Client: The target is the universal stress protein UspA from Anaerolineae, possibly a single domain of it: MIHHVLVPLDGSQLAEKALPIARQVVRSGGEITLLTVVHSPAPLINIDPDEPIHVGDDAEYVQARVENAREYLEHTGKNLQLNGYDVHLEIAGGDPADAIIKASEEMHVGLIVMSTHGRSGLSRVLFGSITLKVLEASSIPVLVVPNREREEVKQPATAPDLGPDLAT

The starting design is this 66-residue minibinder: MKEKLQKAIALAMSYWDNGEIVEDIYPDENSRIFTYEKDGYVYLQLDFKMDDGEILYLIPKRPKPQ

This is the structural model for those sequences.
């Protein structure tokens, strides 16, 4: 039985397709970690939600991204908390795949649940580059939720600016 | 559907944890489990068909034994 899942999110409707699946897989009242990886135009430093950003001239830009991510995760996590899950909110910088793997190990998750571009019903499934990197490098099992390319992408009412999509 | 998905994951992880090689099997109407090798790794893959026709993929891997 899966007690703790990690769900990478980037504010897109595509990434959010992993949330209903994560709820089905994790035990009732289990732990769900929501992770957002923020983009920085300068070399990233360790991003800790309890620490100020230490990026020189880009501090205002990165801080805005982190605040947008925090607000997004708090809103998204609220619905899960109301349904009885123990929700952890994580913000990281750097390479998305590396951040996903590091967070999954540090939080001791049993499963990574992530959505990606992909085609089903063919002999070969094509995944986005971040998903492939996670599959190649992770020792933690990955449950992949593919999104068909022909499915209309309906933007959420407010899509936060979190940087590059996880599916790319 | 939650119980079916959880059971399918538990079954696939049991095969994986035991290091079993599984030729293309269908343990229930929603599940396909198979092993394959790629780039020095052994993969055990679960394809799980949701009620709406979406297929989920669970793909644990380990280095190929030497």
């Amino acid at each position: 039985m899966i007690h703790h899942v990690l769900v990478p999110l980037d504010g897109s409707q595509l990434a959010e397709k992993a949330l209903p699946i994560a709820r089905q897989v994790v035990r009732s009242g289990g732990e769900i970690t929501l992770l957002t990886v923020v983009h920085s135009p300068a070399p990233l430093i360790n991003i800790d939600p309890d620490e100020p950003i230490h990026v020189g001239d880009d501090a205002e830009y990165v801080q805005a991204r982190v605040e947008n991510a925090r607000e997004y995760l708090e809103h998204t996590g609220k619905n899960l908390q109301l349904n009885g899950y123990d929700v952890h909110l994580e913000i990281a910088g750097g390479d998305p795949a590396d951040a996903i793997i590091k967070a999954s190990e540090e939080m001791h998750v049993g499963l990574i649940v992530m959505s990606t571009h992909g085609r089903s019903g063919l002999s070969r499934v094509l995944f986005g580059s971040i998903t492939l990197k996670v599959l190649e490098a992770s020792s933690i099992p990955v449950l992949v939720v593919p999104n068909r390319e022909r499915e209309e992408v309906k933007q959420p009412a407010t899509a936060p600016d979190l940087g590059p999509d996880l599916a790319t | 559907m939650k119980e079916k998905l959880q059971k399918a994951i538990a079954l696939a992880m049991s095969y994986w944890d035991n290091g079993e090689i599984v030729e293309d099997i269908y343990p229930d109407e929603n599940s396909r489990i198979f092993t394959y090798e790629k780039d020095g790794y052994v993969y055990l893959q679960l394809d799980f068909k949701m009620d709406d026709g979406e297929i989920l993929y669970l793909i644990p891997k380990r280095p190929k034994p030497q």

Where does it sit?

Consultant: Along a target strand running from V142 to P146, and against the neighboring helix that carries I21, Q24 and V25. The binder's third strand pairs with the target strand, Y57 and I59 forming backbone hydrogen bonds to target V144 and V142, while its first helix lies over target Q24, V25 and P141. All structures and outcomes here are computed, and none is measured in an assay.

Client: What does L56I do?

Consultant: The mutant ranks about the same as the start, which stays in place. In the binder's third strand, L56 packs against target I21 and V145. Isoleucine keeps V145 and trades I21 for L143, so this hydrophobic patch seems to accept either shape.

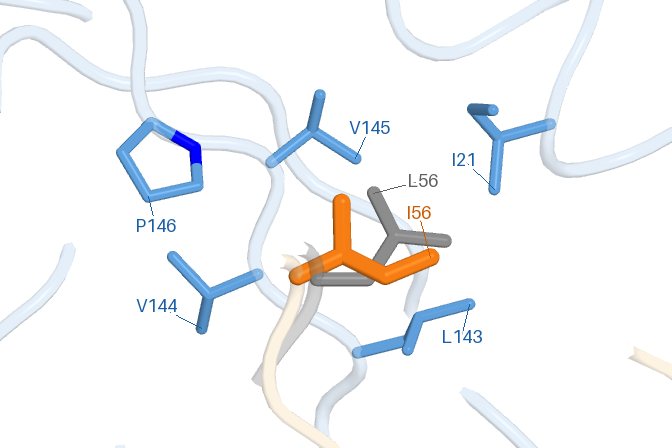
L56I beside target I21 and L143 to P146, with the old side chain gray, the new one orange and target residues blue. Each close-up shows one of several predicted models, with close polar atoms joined by dashes; the text goes by what most predictions agree on, which may be fewer bonds.

Client: And M50A?

Consultant: There is no predicted change, and the starting design stays. M50, in the binder's second strand, rests on target I21, whereas alanine makes no lasting contact. That suggests the methionine contributes little.

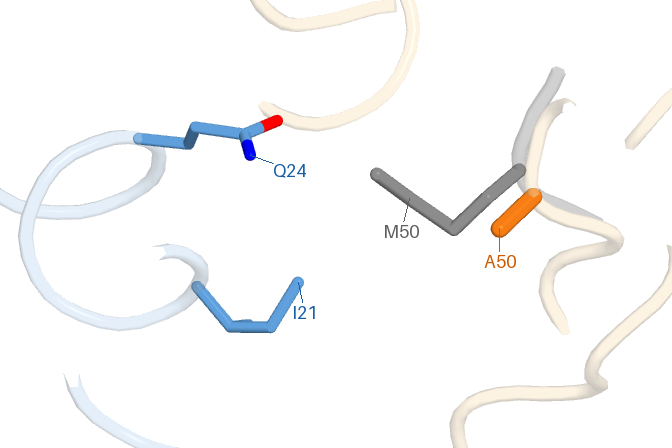
M50A with target I21 and Q24.

Client: How does M13L fare?

Consultant: The modelled interface improves, making this the best design so far. Both side chains pack from the binder's first helix onto target P141, so the contacts alone don't explain the gain. Leucine is less flexible and may settle against the proline ring at a lower cost.

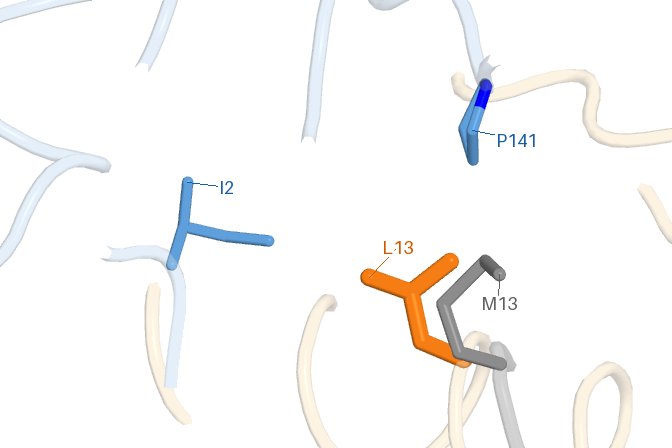
M13L with target I2 and P141.

Client: What about L56I with L13 in place?

Consultant: It ranks level with the best design so far and is not kept. The binder's side chain again exchanges target I21 for L143 while holding V145, apparently an even trade.

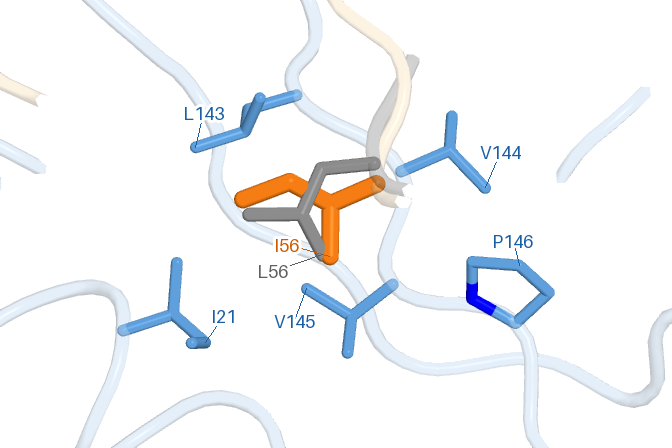
L56I with target I21 and L143 to P146.

Client: What happens with Q6F?

Consultant: It is predicted to bind worse, so Q6 stays. This glutamine in the binder's first helix hydrogen bonds to the backbone of target Q24. Phenylalanine packs on target M1 and V25 but has no polar group to make that bond, which probably accounts for the loss. A bond from binder K61 to the backbone of target L135 also disappears.

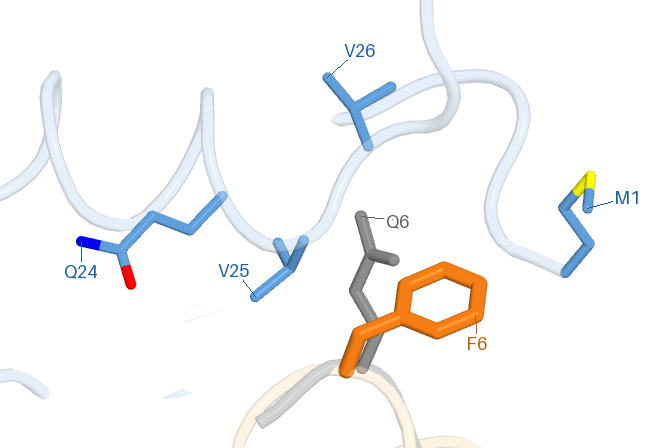
Q6F with target M1, Q24, V25 and V26.

Client: And K2R?

Consultant: That is a predicted gain, and it is carried forward. Near the start of the binder's first helix, K2 only packs against target Q24. Arginine keeps that contact and adds hydrogen bonds to the backbone of target R23, Q24 and V26. Carbonyls are often exposed where a helix ends, and the broad guanidinium group is well suited to bridging them. Binder K61 loses its bond to target L135 here too, so that bond seems dispensable.

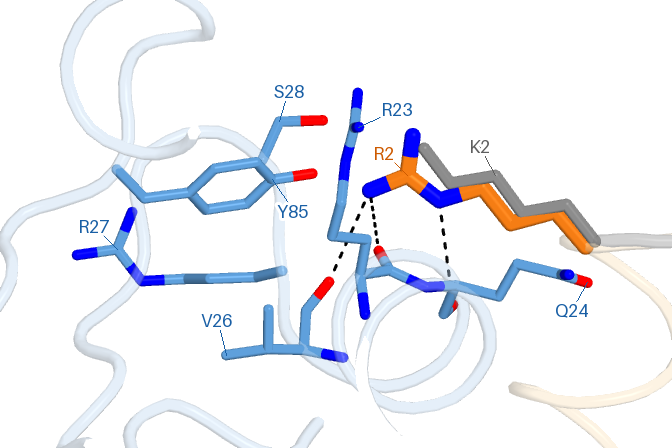
K2R with target R23, Q24, V26, R27, S28 and Y85.

Client: What comes of Q6K/I55M?

Consultant: The modelled interface deteriorates sharply, and neither replacement is kept. Binder K6 packs on target Q24 and V25 but lacks glutamine's bond to the Q24 backbone, and binder R2 loses its own bond there. In the third strand, I55 only grazes target V144 and P146, and methionine just brushes P146. The missing bonds cast suspicion on Q6K, but the replacements aren't separated.

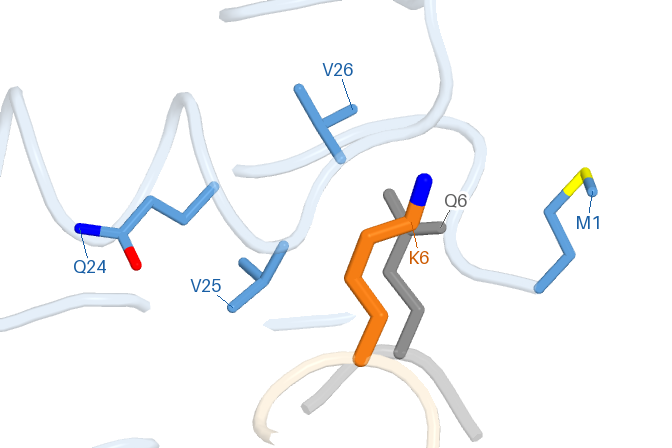
Q6K with target M1, Q24, V25 and V26.

Client: What does Q6F do now that R2 is present?

Consultant: It ranks far worse and is dropped. Binder Q6 both bonds to the target Q24 backbone and packs on V25, while the ring now hardly reaches target M1 or V25. It seems to give up the hydrogen bond for almost nothing.

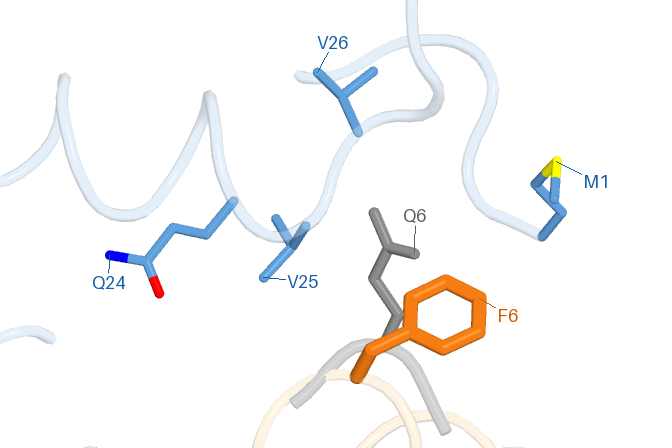
Q6F with target M1, Q24, V25 and V26.

Client: How about R2W?

Consultant: This mutant is expected to be a weaker binder, so arginine remains. Tryptophan packs on target I21 and Q24 but makes none of arginine's backbone bonds. Elsewhere, binder L13 gains contact with target I2, and binder Q6 comes away from target V25. Bulk appears to be a poor substitute for hydrogen bond donors here.

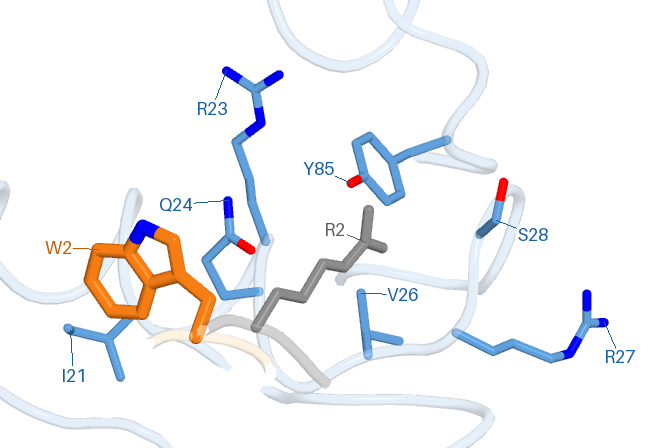
R2W with target I21, R23, Q24, V26, R27, S28 and Y85.

Client: And R2M/M50K?

Consultant: The result is a large predicted loss, and both are discarded. Binder M2 retains the packing on target Q24 without the backbone bonds. Binder position 50 is marginal either way, with lysine only skimming target I21, and L13 again picks up target I2. Losing arginine is a plausible cause, though the new charge at 50 could contribute.

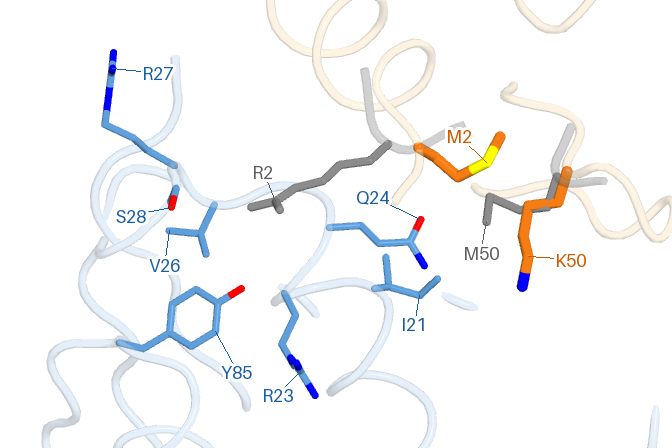
R2M/M50K with target I21, R23, Q24, V26, R27, S28 and Y85.

Client: What is the outcome of E54L?

Consultant: It ranks better and becomes the best design so far. E54, in the binder's third strand, forms a salt bridge with target R148 in the starting design, but by now has only glancing contact with R148 and P146. Leucine packs onto P146. Nonpolar contact with the proline seems worth more than an exposed, unreliable charge pair.

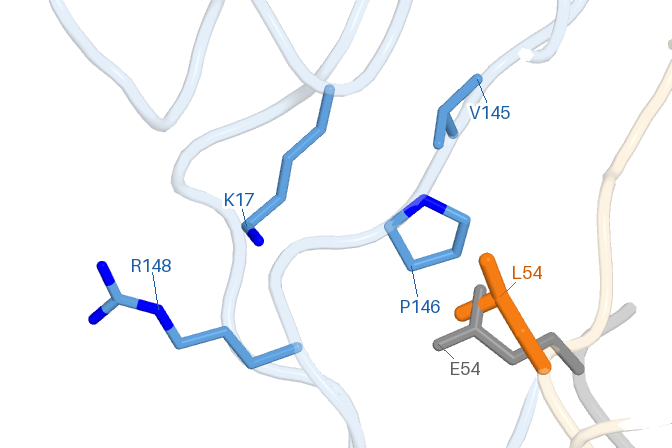
E54L with target K17, V145, P146 and R148.

Client: What about K61R?

Consultant: It is predicted to bind better, and R61 is kept. From the binder's third strand, lysine and arginine alike pack on target E136 and hydrogen bond to its backbone, so the local contacts offer no explanation. Binder L58 does gain packing on target P141, which may reflect a slightly better seating of the strand.

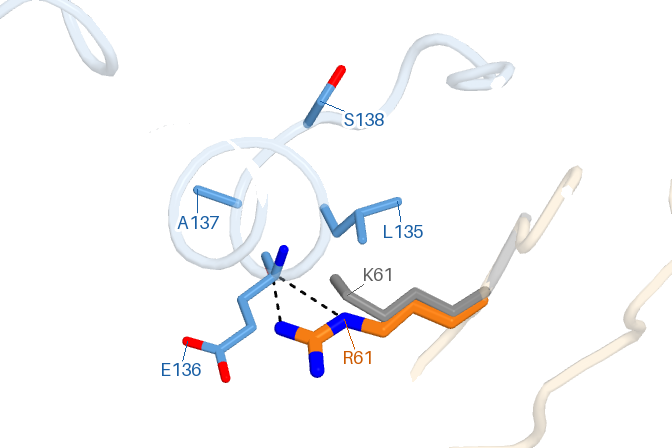
K61R with target L135, E136, A137 and S138.

Client: And Y26R?

Consultant: The ranking holds steady, and the replacement is not adopted. This position lies in a binder loop, where neither tyrosine nor arginine keeps any contact with the target.

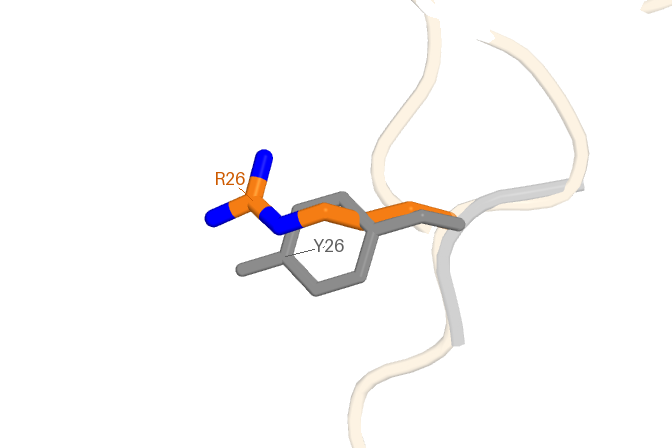
Y26R, with no target residue close enough to be drawn.

Client: What does K7E do?

Consultant: The modelled interface is about as good as before, so K7 stays. Neither residue at this spot in the binder's first helix engages the target. Elsewhere, binder D52 gains a salt bridge and L54 gains packing, both with target R148, while binder R2 loses a bond it has by now formed with target S28. These shifts have no evident net effect.

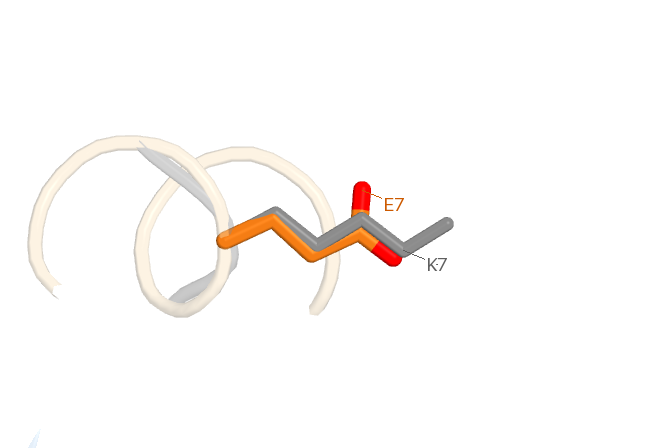
K7E with the old binder laid onto the new pose and no target residue close enough to be drawn.

Client: How does R61I compare?

Consultant: It ranks about equally, and arginine is retained. Isoleucine gives up the bond to the target E136 backbone, packs on target L135 and E136, and comes with a shift in the binder's pose. Nonpolar packing may make up for the bond, so a positive charge doesn't appear essential here.

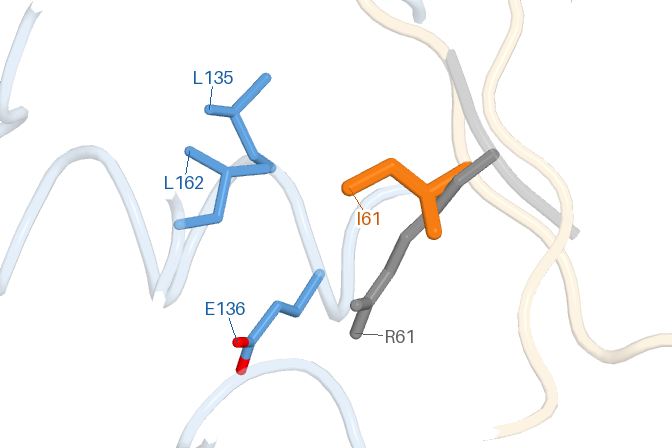
R61I with target L135, E136 and L162, the old binder laid onto the new pose.

Client: And R2K/R61K?

Consultant: That is expected to be a much weaker binder, and both arginines stay. Binder K2 still packs on target Q24 but lacks the bonds to the V26 backbone and S28. Binder K61 keeps its bond to the target E136 backbone but loses the packing. The loss can't be divided between them, though it agrees with each arginine's earlier predicted gain. Charge alone evidently doesn't make lysine a stand-in.

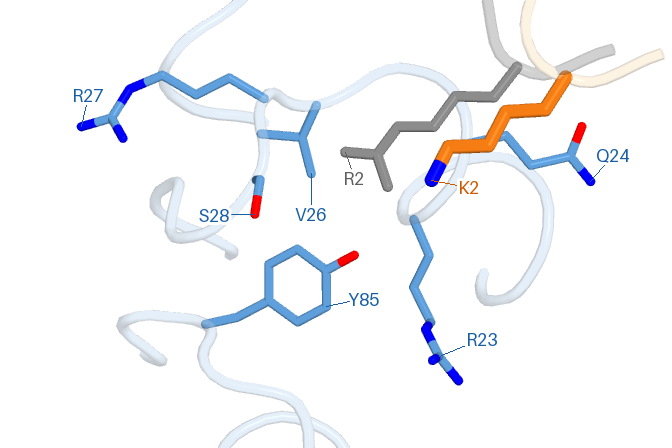
R2K with target R23, Q24, V26, R27, S28 and Y85.

Client: What happens with Y26R/P60G?

Consultant: The modelled interface improves, and both go into the best design so far. Binder R26 still has no target contact. In the third strand, P60 makes no steady contact and glycine only brushes target P141, while binder L58 loses its packing there, so the contacts don't explain the gain. Since Y26R alone changes little, P60G is the likelier source, though it isn't tried alone. Removing proline's rigid ring may let the paired strand relax.

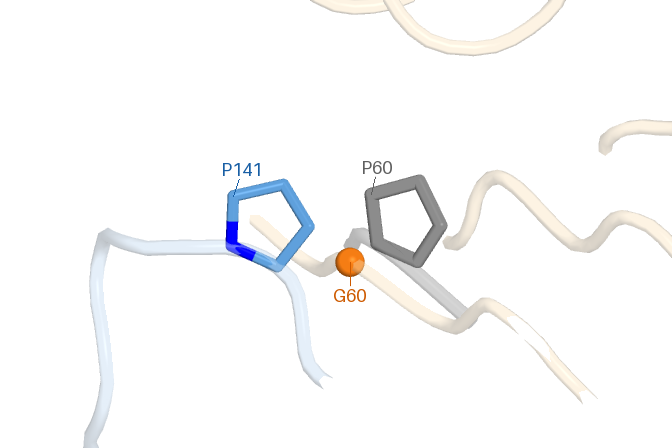
P60G with target P141.

Client: What about D52Y?

Consultant: There is neither a predicted gain nor a loss, and D52 remains. The aspartate, in a binder loop, has no steady partner on the target, and tyrosine only grazes target I21, probably too lightly to matter.

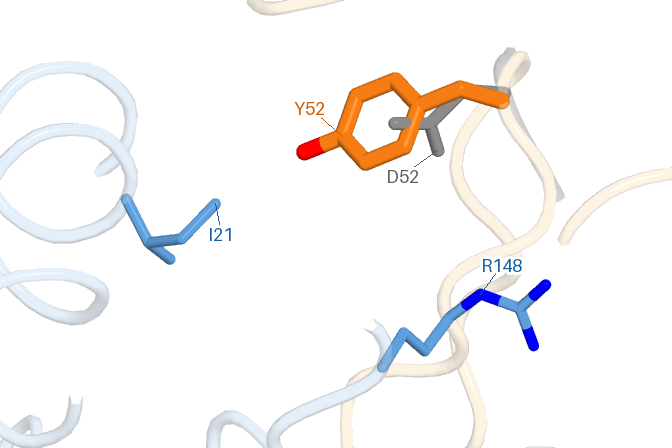
D52Y with target I21 and R148.

Client: And W16F/D52A?

Consultant: The pair ranks about the same and is not carried forward. In the binder's first helix, phenylalanine packs on target P141 as tryptophan does, and position 52 stays out of contact. The pose shifts, and binder K38 gains a salt bridge with target E136. Meanwhile binder R2 loses its bond to target S28, and binder Q6 loses its packing on target V25 and a bond to the V26 backbone. These changes may offset one another.

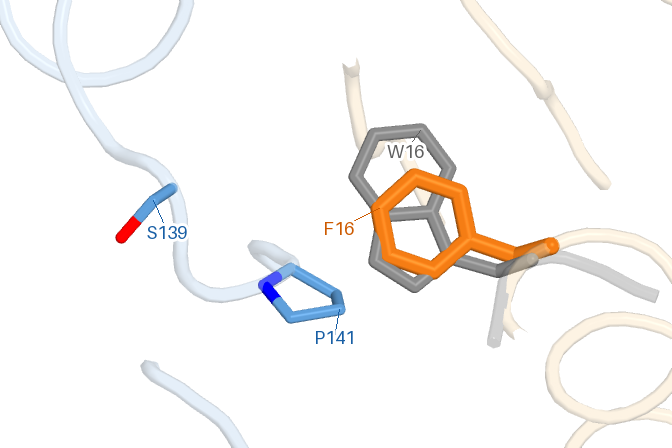
W16F with target S139 and P141.

Client: Which design comes out best overall?

Consultant: The one carrying K2R/M13L/Y26R/E54L/P60G/K61R. It ranks far better than the start, and its interface is predicted with confidence. Its sequence is: MREKLQKAIALALSYWDNGEIVEDIRPDENSRIFTYEKDGYVYLQLDFKMDDGLILYLIGRRPKPQ

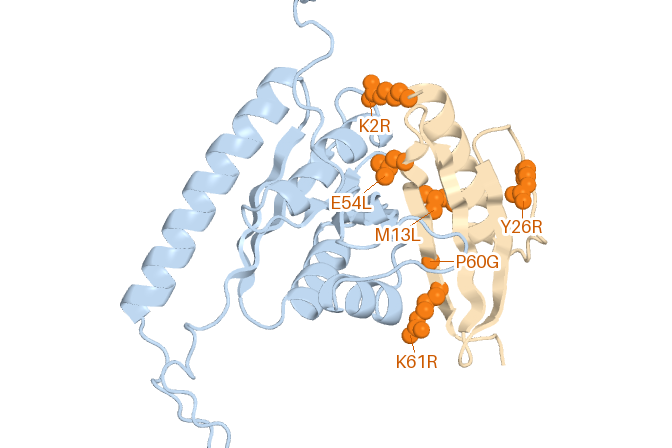
The whole final complex, with the target pale blue, the binder pale orange and the side chains that differ from the start as orange spheres.

Client: So what does this target want from a binder?

Consultant: The predictions favor a paired strand with hydrophobic side chains, beside a helix with polar anchors. Binder Y57 and I59 pair with target V144 and V142, and their side chains cover target S120, V125, P146 and L135. Binder L58 rests on target L143, and L5 and I9 on target V25. None of these binder residues is varied, so their importance is inferred from the structure.

The clearest preference is for side chains that hydrogen bond to the target backbone from R23 to V26: arginine at binder position 2 and glutamine at 6. The target's prolines favor nonpolar partners, with binder L13 on P141 and L54 on P146. An aromatic residue at binder position 16 also covers P141, and either leucine or isoleucine serves at 56. At 61, arginine is favored over lysine, with isoleucine about level. Glycine looks preferable to proline at 60, although it is seen only together with Y26R.

What the predictions discourage is trading the hydrogen bonds at binder positions 2 and 6 for aromatic bulk, or assuming that lysine can replace arginine. The single replacements tried at binder positions 7, 26, 50 and 52, at or beyond the rim of the interface, offer little.